Designing an antibody Fv against a FeoA-like protein

The target is a ferrous iron transporter FeoA-like domain-containing protein from unclassified Candidatus Margulisiibacteriota.

Target sequence: MFPLVMLNVGELAQVSEVFYRQTGDDVYLERLESMGIRSGREISVVTNNRNGPLVVLVGNSRIALARNIAKKIMVRRI

Starting Fv, with heavy (H:) and light (L:) chains each numbered sequentially: VH: QVHLEESGGGLVKPGGSLRLSCVASGFTFDDYDMSWIRQAPGKGLEWLSYIMGYDAFTSNADSMKGRFTISRDNARSSLYLQVHSLRVEDTAVYYCARLDQDDINSGYFFLHWGQGTLVTVSS VL: QSALTQPPSASGTPGQRVTISCSGSSSNIGGNYVHWYQQLPGTAPKLLIYSNNKRPSGVPDRFSGSRSGTSASLAISGLRSEDEADYYCAAMDRDTVNIVFGTGTKVTVL

In silico complex, binder last:
Amino acid sequence: MFPLVMLNVGELAQVSEVFYRQTGDDVYLERLESMGIRSGREISVVTNNRNGPLVVLVGNSRIALARNIAKKIMVRRI
Amino acid sequence: QVHLEESGGGLVKPGGSLRLSCVASGFTFDDYDMSWIRQAPGKGLEWLSYIMGYDAFTSNADSMKGRFTISRDNARSSLYLQVHSLRVEDTAVYYCARLDQDDINSGYFFLHWGQGTLVTVSS
Amino acid sequence: QSALTQPPSASGTPGQRVTISCSGSSSNIGGNYVHWYQQLPGTAPKLLIYSNNKRPSGVPDRFSGSRSGTSASLAISGLRSEDEADYYCAAMDRDTVNIVFGTGTKVTVL
Repeated sequence: MFPLVMLNVGELAQVSEVFYRQTGDDVYLERLESMGIRSGREISVVTNNRNGPLVVLVGNSRIALARNIAKKIMVRRI
Repeated sequence: QVHLEESGGGLVKPGGSLRLSCVASGFTFDDYDMSWIRQAPGKGLEWLSYIMGYDAFTSNADSMKGRFTISRDNARSSLYLQVHSLRVEDTAVYYCARLDQDDINSGYFFLHWGQGTLVTVSS
Repeated sequence: QSALTQPPSASGTPGQRVTISCSGSSSNIGGNYVHWYQQLPGTAPKLLIYSNNKRPSGVPDRFSGSRSGTSASLAISGLRSEDEADYYCAAMDRDTVNIVFGTGTKVTVL
């Protein structure tokens, strides 16, 4: 289990957990879950530029994540 | 002009404790993951631990289990390694390094290193 | 815990080509890019090659790297006396996200 920000482009993973209670970011967490980023979902990385947002694929949707948020999403390769 | 400066090394008896520090400058500390690496005299490099910029995740070598704790203070641009129950085999130069990555197939590497701080564990 | 395997030493005369092997597993070298560090005597390590085959600014093109399967190789063409140093490979394990260094190779210029 490791942070989503460390997933290589083109690799498939499953979301294990999201750390959301450390900062009081309940609204942002709810937004992520409504986009389909929740425990058990398959996720892959489309782009991972060190100076830009992480772009991920969840189902048929591409979602741009701030890198600090991607550090709080734990995944496991499948 | 990235600069990393370790301190807090010295002579300590077996069973003792130290807190190693690394002060960073020349970059936005919060945005970068940070690592400790050590090297015993005449031996190779050993990765110990890294910590993400938000304290949400740490990764630790098995050799650290229960004895070493990595932490950071982003307000002070500082990285720490708390070392407990020190043994003679922990004698080494301890390096602070910044994790850097390529934007293709995420490879993490150490471009910027401190000069190291020596820990000597001896009776 | 487990180190990547390197030969303990390699040597050559000035102008020769020296290669250093680095052997790992499917979860580290087989899954992630390999990086190389040069350590001159009494100094901190310096990044020499990153992402298998890329050189940072200031590293001469006589240093080159490659990766195949679970192994990597560093080549030093046109060996010079200043290349006498210790060399380490490194990779991240894709499963644990731990970083693993190689055992190190001392290069001697004869």

Every structure and outcome here comes from computational prediction, and none is measured in an experiment.

Round 1. D to I at position L:95, in CDR-L3, is computed to be unfavorable. The change replaces an acid with a branched hydrocarbon, but neither the start nor the variant docks reliably, so contacts cannot explain the result. The start remains the running best.

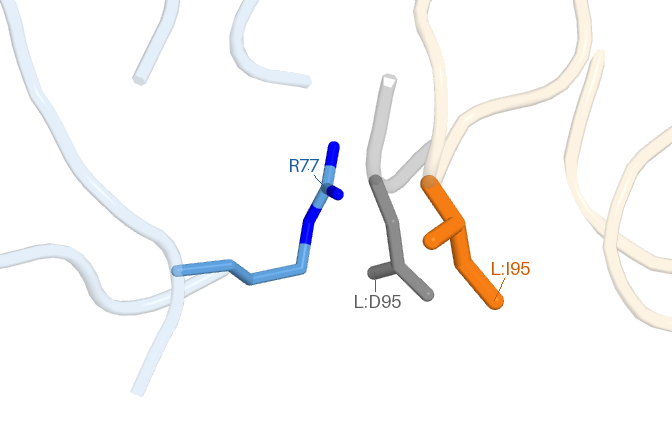
D to I at position L:95 with target R77, showing the old side chain in gray, the new one in orange and target residues in blue. These views use one predicted model apiece and draw its polar contacts as dashes; the text goes by what most predictions agree on, which may be fewer bonds.

Round 2. M to K at position H:52, in CDR-H2, is predicted to destabilize the complex. A flexible nonpolar side chain becomes a charged one, again with no dependable pose to interpret. H:M52 stays.

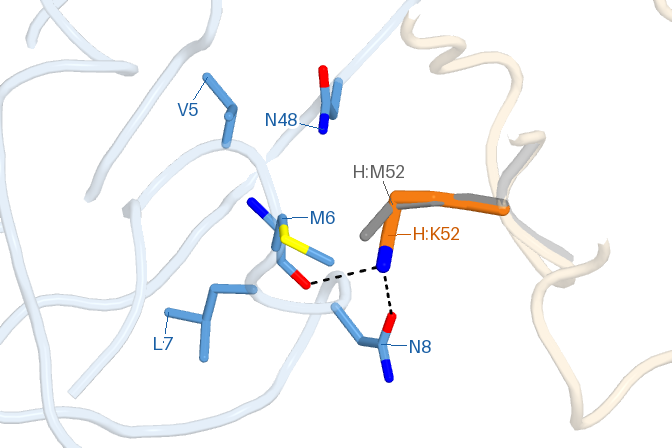
M to K at position H:52 with target V5, M6, L7, N8 and N48, the old binder laid onto the new pose.

Round 3. A to Y at position H:56, also in CDR-H2, is computed to be about neutral. The added ring leaves the binder's placement uncertain, and the change is not kept.

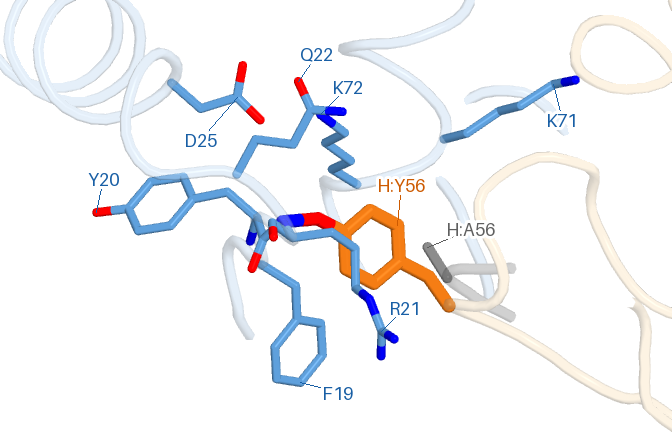
A to Y at position H:56 with target residues including F19, Q22, K71 and K72.

Round 4. D to F at position H:33, in CDR-H1, is predicted to stabilize the complex greatly. A credible pose now appears, with H:F33 resting against target M6, in a helix near the target's N terminus. Methionine's nonpolar, polarizable side chain suits an aromatic ring, whereas an aspartate would have to shed water with no charged partner in return. That difference probably accounts for the gain. This design becomes the running best.

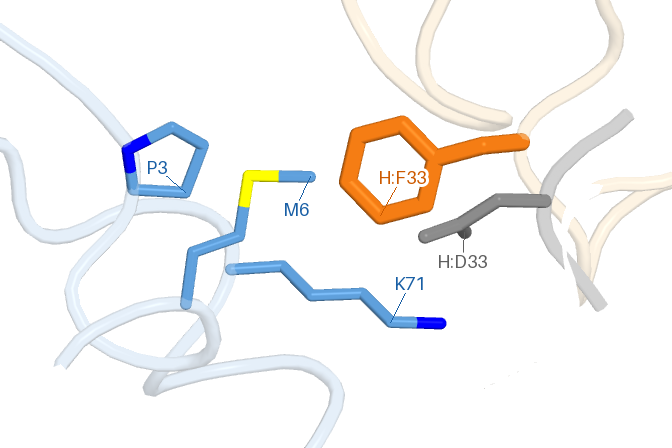
D to F at position H:33 with target P3, M6 and K71.

Round 5. D to E at position H:102, in CDR-H3, is computed to be unfavorable. Either acid only grazes target R50, and the differences lie with its neighbors. H:Q101 loses its hydrogen bonds to the side chain and backbone of target N48, and H:D103 loses its main-chain hydrogen bond with target R50, while H:I104 gains packing against target N48. The longer side chain seems to shift CDR-H3 out of register with this target loop. H:D102 stays.

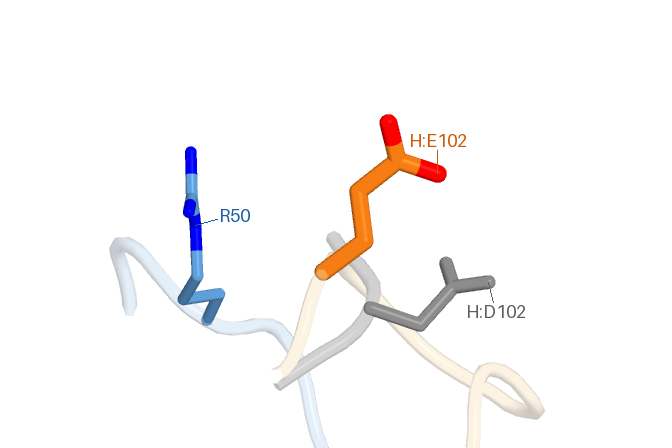
D to E at position H:102 with target R50.

Round 6. D to E at position H:103, together with Y to W at position L:33, is predicted to stabilize the complex. H:E103 keeps the aspartate's salt bridge and main-chain hydrogen bond with target R50, and now also packs against that arginine, plausibly through its extra methylene. In CDR-L1, the old and new rings both just brush target N8. The contacts point toward the heavy-chain change, but neither is tested alone, so the credit belongs to the pair. Both enter the running best.

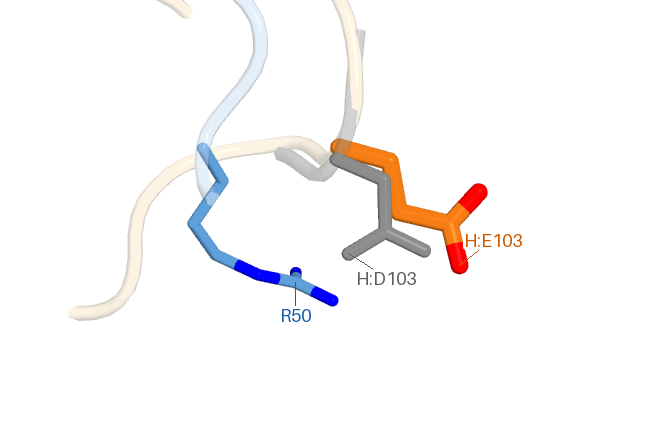
D to E at position H:103 with target R50.

Round 7. Y to R at position H:54, with S to D at position H:106, is computed to be strongly unfavorable. Beforehand, H:Y54 in CDR-H2 makes marginal contact with target Q22, and H:S106 in CDR-H3 hydrogen-bonds to the backbone of target L7. Afterward there is no reliable pose. Aspartate cannot donate a hydrogen bond as serine does, which may matter, but the arginine could also be responsible. Both changes are dropped.

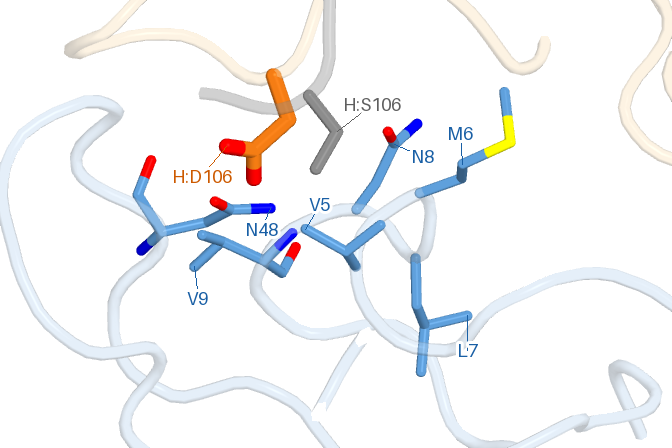
S to D at position H:106 with target residues including L7, N8 and N48, the variant laid onto the earlier design's pose.

Round 8. The combination of E to Q at position H:103 and Y to R at position H:108, both in CDR-H3, is predicted to destabilize the complex. H:Q103 still lies against target R50, but the salt bridge and main-chain hydrogen bond are gone. H:R108 preserves the tyrosine's hydrogen bond to the backbone of target V5 and its packing on target M6, yet brings a positive charge close to target R67. H:S106 also trades its bond to target L7 for packing on target N48. Lost attraction and new repulsion could each contribute, and the running best stands.

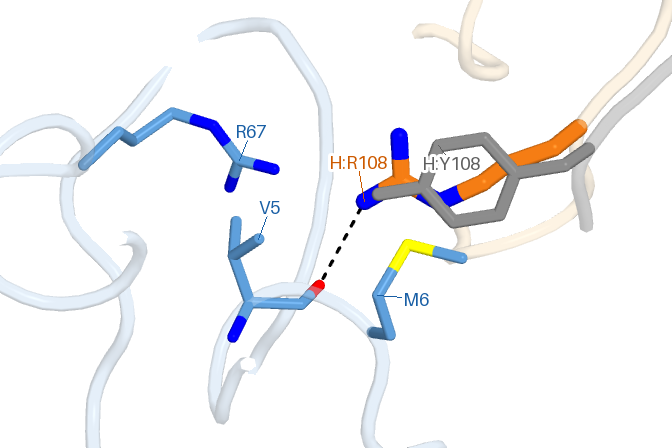
Y to R at position H:108 with target V5, M6 and R67.

Round 9. F to R at position H:57, with N to D at position L:32, is predicted to destabilize the complex severely. In the running best, H:F57 in CDR-H2 covers target F2 and P3, and L:N32 in CDR-L1 hydrogen-bonds to target N8. The variant no longer docks convincingly. A charged group is a poor match for that nonpolar patch, and the acid lacks asparagine's hydrogen-bond donor, so either change could be at fault. Neither is kept.

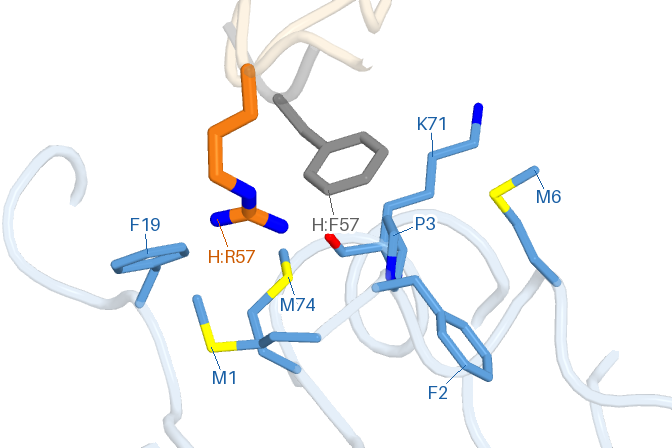
F to R at position H:57 with target residues including F2, P3 and M74, the variant laid onto the earlier design's pose.

Round 10. Y to I at position H:50, with R to A at position L:94, is computed to be highly unfavorable. In CDR-H2, H:Y50 packs against target M6, which the isoleucine hardly reaches. In CDR-L3, L:R94 forms a salt bridge with target E11 and lies against both that residue and the like-charged target R77. Alanine gives up target E11, though it still touches target R77 and hydrogen-bonds to it through the backbone. Elsewhere, L:V97 gains contact with target M6, and H:Q101 loses its bond to the backbone of target N48. This round cannot separate the cost of lost packing from that of the lost salt bridge, and both changes are dropped.

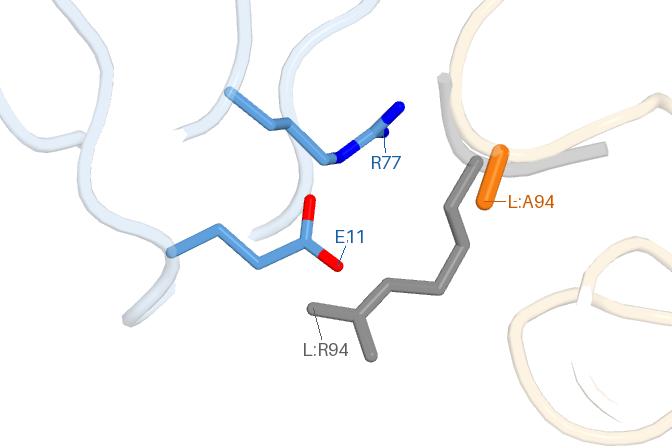
R to A at position L:94 with target E11 and R77.

Round 11. M to R at position L:92, in CDR-L3, is predicted to stabilize the complex. The methionine packs on target M6, whereas the arginine hydrogen-bonds to that residue's backbone. L:V97 now packs on target M6, and H:S106 loses its bond to the backbone of target L7. The likely benefit is that a long hydrogen-bond donor engages the target's main chain while nearby valine supplies nonpolar contact. L:R92 joins the running best.

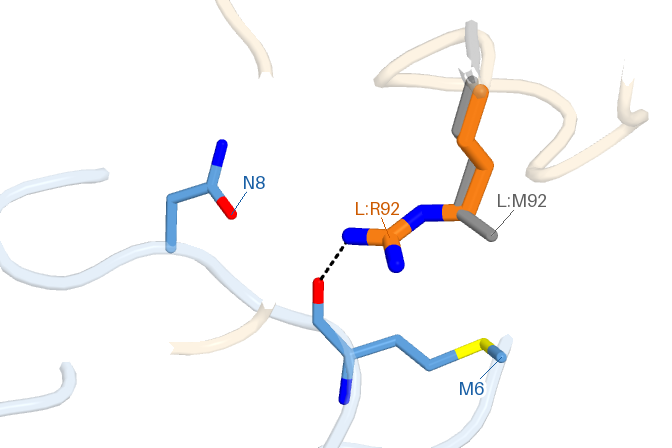
M to R at position L:92 with target M6 and N8.

Round 12. R to Y at position L:94 is computed to be strongly unfavorable. Tyrosine packs on target R77 and adds a backbone hydrogen bond to it, but cannot form the salt bridge with target E11. The salt bridge from L:D95 to target R77 also disappears, as does the contact of L:V97 with target M6. Relieving the repulsion between the arginines apparently does not repay these losses. L:R94 stays.

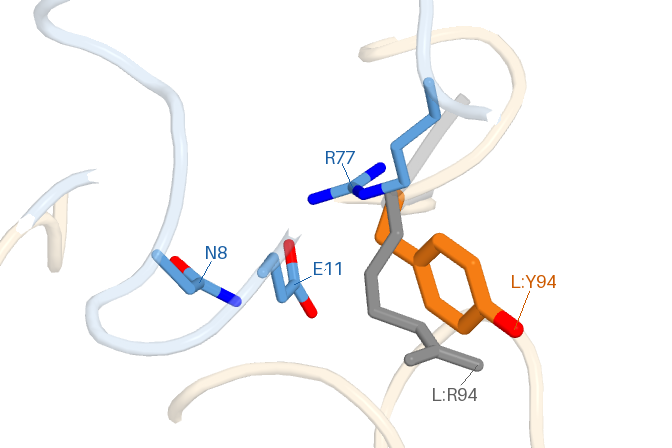
R to Y at position L:94 with target N8, E11 and R77.

Round 13. For R to W at position L:94, a large destabilization is predicted. The indole lies against target R77, but the salt bridge to target E11 is lost, along with that between L:D95 and target R77. L:V97 keeps its contact with target M6, which suggests that the charge pairs matter more here. The change is discarded.

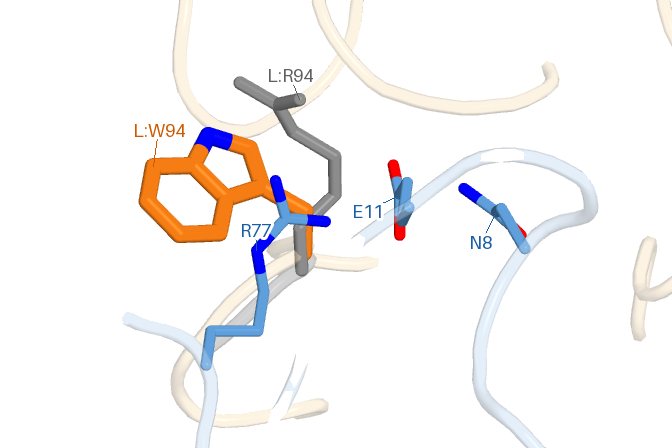
R to W at position L:94 with target N8, E11 and R77.

Round 14. R to T at position L:94 is computed to be very unfavorable. Threonine touches target R77 and leaves the L:D95 salt bridge intact, while L:V97 comes off target M6. Small and bulky replacements thus fare alike, and the loss they all share is the salt bridge to target E11, the most likely cause. The running best keeps its arginine.

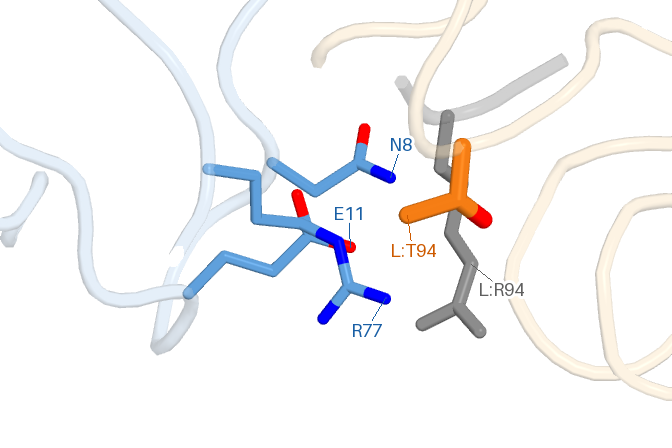
R to T at position L:94 with target N8, E11 and R77.

Round 15. Y to N at position H:50 is predicted to leave stability essentially unchanged. Asparagine gives up the tyrosine's packing on target M6 and finds no lasting partner. Meanwhile H:F33 gains contact with target V5, and H:Y54 with target K72, which may compensate. The ring appears dispensable, hinting that the loss of L:R94 drives the result in round 10, although isoleucine is never tried alone. H:Y50 is retained.

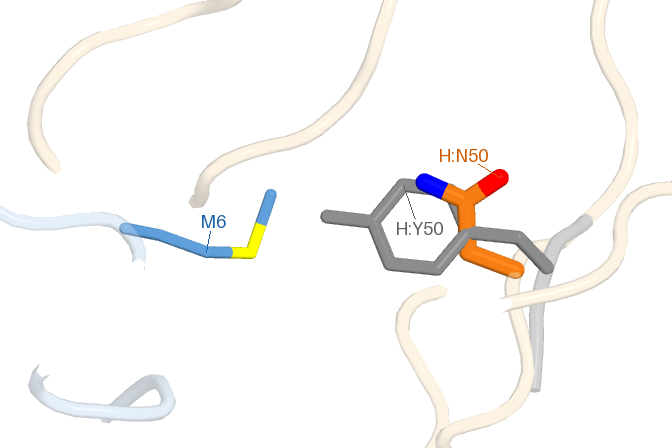
Y to N at position H:50 with target M6.

Round 16. D to L at position L:95 is predicted to destabilize the complex sharply. The aspartate's salt bridge with target R77, on a strand near the C terminus, gives way to simple packing, and L:V97 loses target M6. Leucine can touch the arginine but cannot balance its charge, which may be especially costly with L:R94 close by. This agrees in direction with round 1, where there is no pose to inspect. L:D95 stays.

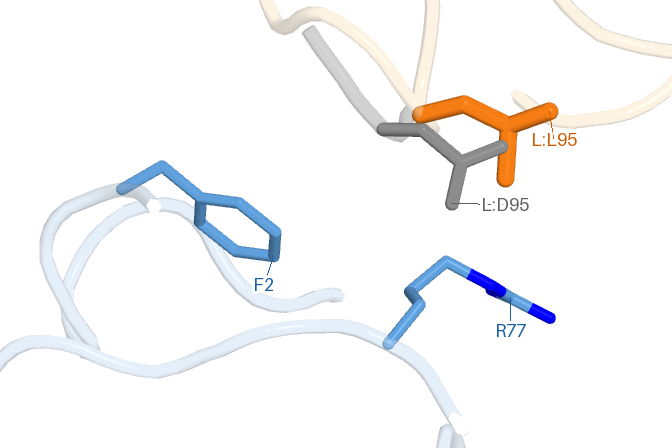
D to L at position L:95 with target F2 and R77.

Round 17. W to Y at position L:33, with R to Y at position L:94, is computed to be highly unfavorable. Beforehand, L:W33 only skims target N8, while L:R94 pairs with target E11 and lies against target R77. The variant has no trustworthy pose. The L:94 change is already very costly alone in round 12, so the contribution of restoring L:Y33 remains unclear. Neither change is kept.

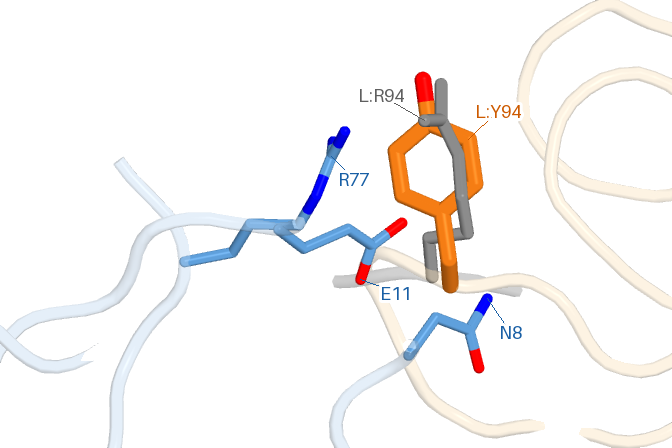
R to Y at position L:94 with target N8, E11 and R77.

The best design overall is that of round 11, carrying H:F33, H:E103, L:W33 and L:R92. It is predicted to form a far more stable complex than the start, with moderate confidence in the modelled interface.

Final sequence: VH: QVHLEESGGGLVKPGGSLRLSCVASGFTFDDYFMSWIRQAPGKGLEWLSYIMGYDAFTSNADSMKGRFTISRDNARSSLYLQVHSLRVEDTAVYYCARLDQDEINSGYFFLHWGQGTLVTVSS VL: QSALTQPPSASGTPGQRVTISCSGSSSNIGGNWVHWYQQLPGTAPKLLIYSNNKRPSGVPDRFSGSRSGTSASLAISGLRSEDEADYYCAARDRDTVNIVFGTGTKVTVL

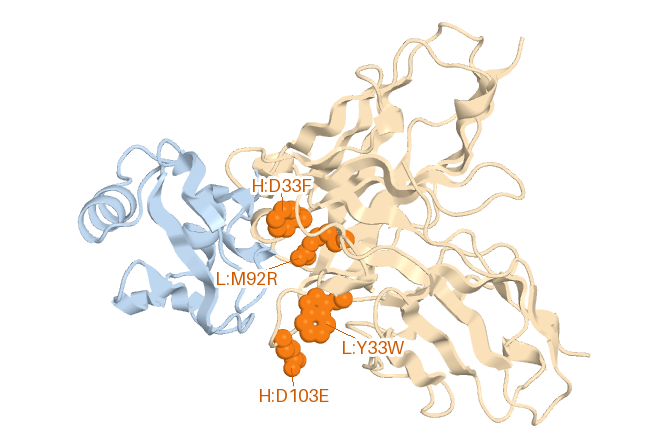
The whole final complex, with the target in pale blue, the binder in pale orange and side chains that differ from the start as orange spheres.

The predictions favor a binder that surrounds target M6 with nonpolar contacts. Phenylalanine at H:33 is the clearest single gain, supported by H:Y108 and L:V97, while H:50 tolerates asparagine in place of its ring. The backbone here takes hydrogen bonds, from L:R92 to target M6 and from H:Y108 to target V5. H:F57 and H:M52 extend the nonpolar cover toward target F2, P3 and M74.

At the edge of this patch, the predictions favor complementary charges: arginine at L:94 for target E11, and aspartate at L:95 for target R77. Along the target loop from N48 to R50, they favor hydrogen bonds from H:Q101, H:E103 and H:N105, with the shorter acid kept at H:102. The evidence for glutamate at H:103 comes only from paired changes, and in the final model it holds target R50 through the backbone alone.

The clearest things to avoid are an uncharged side chain at L:94, a hydrophobic one at L:95 and a return to aspartate at H:33. With less certainty, the predictions also argue against positive charge at H:52, at H:57, or at H:108 beside target R67.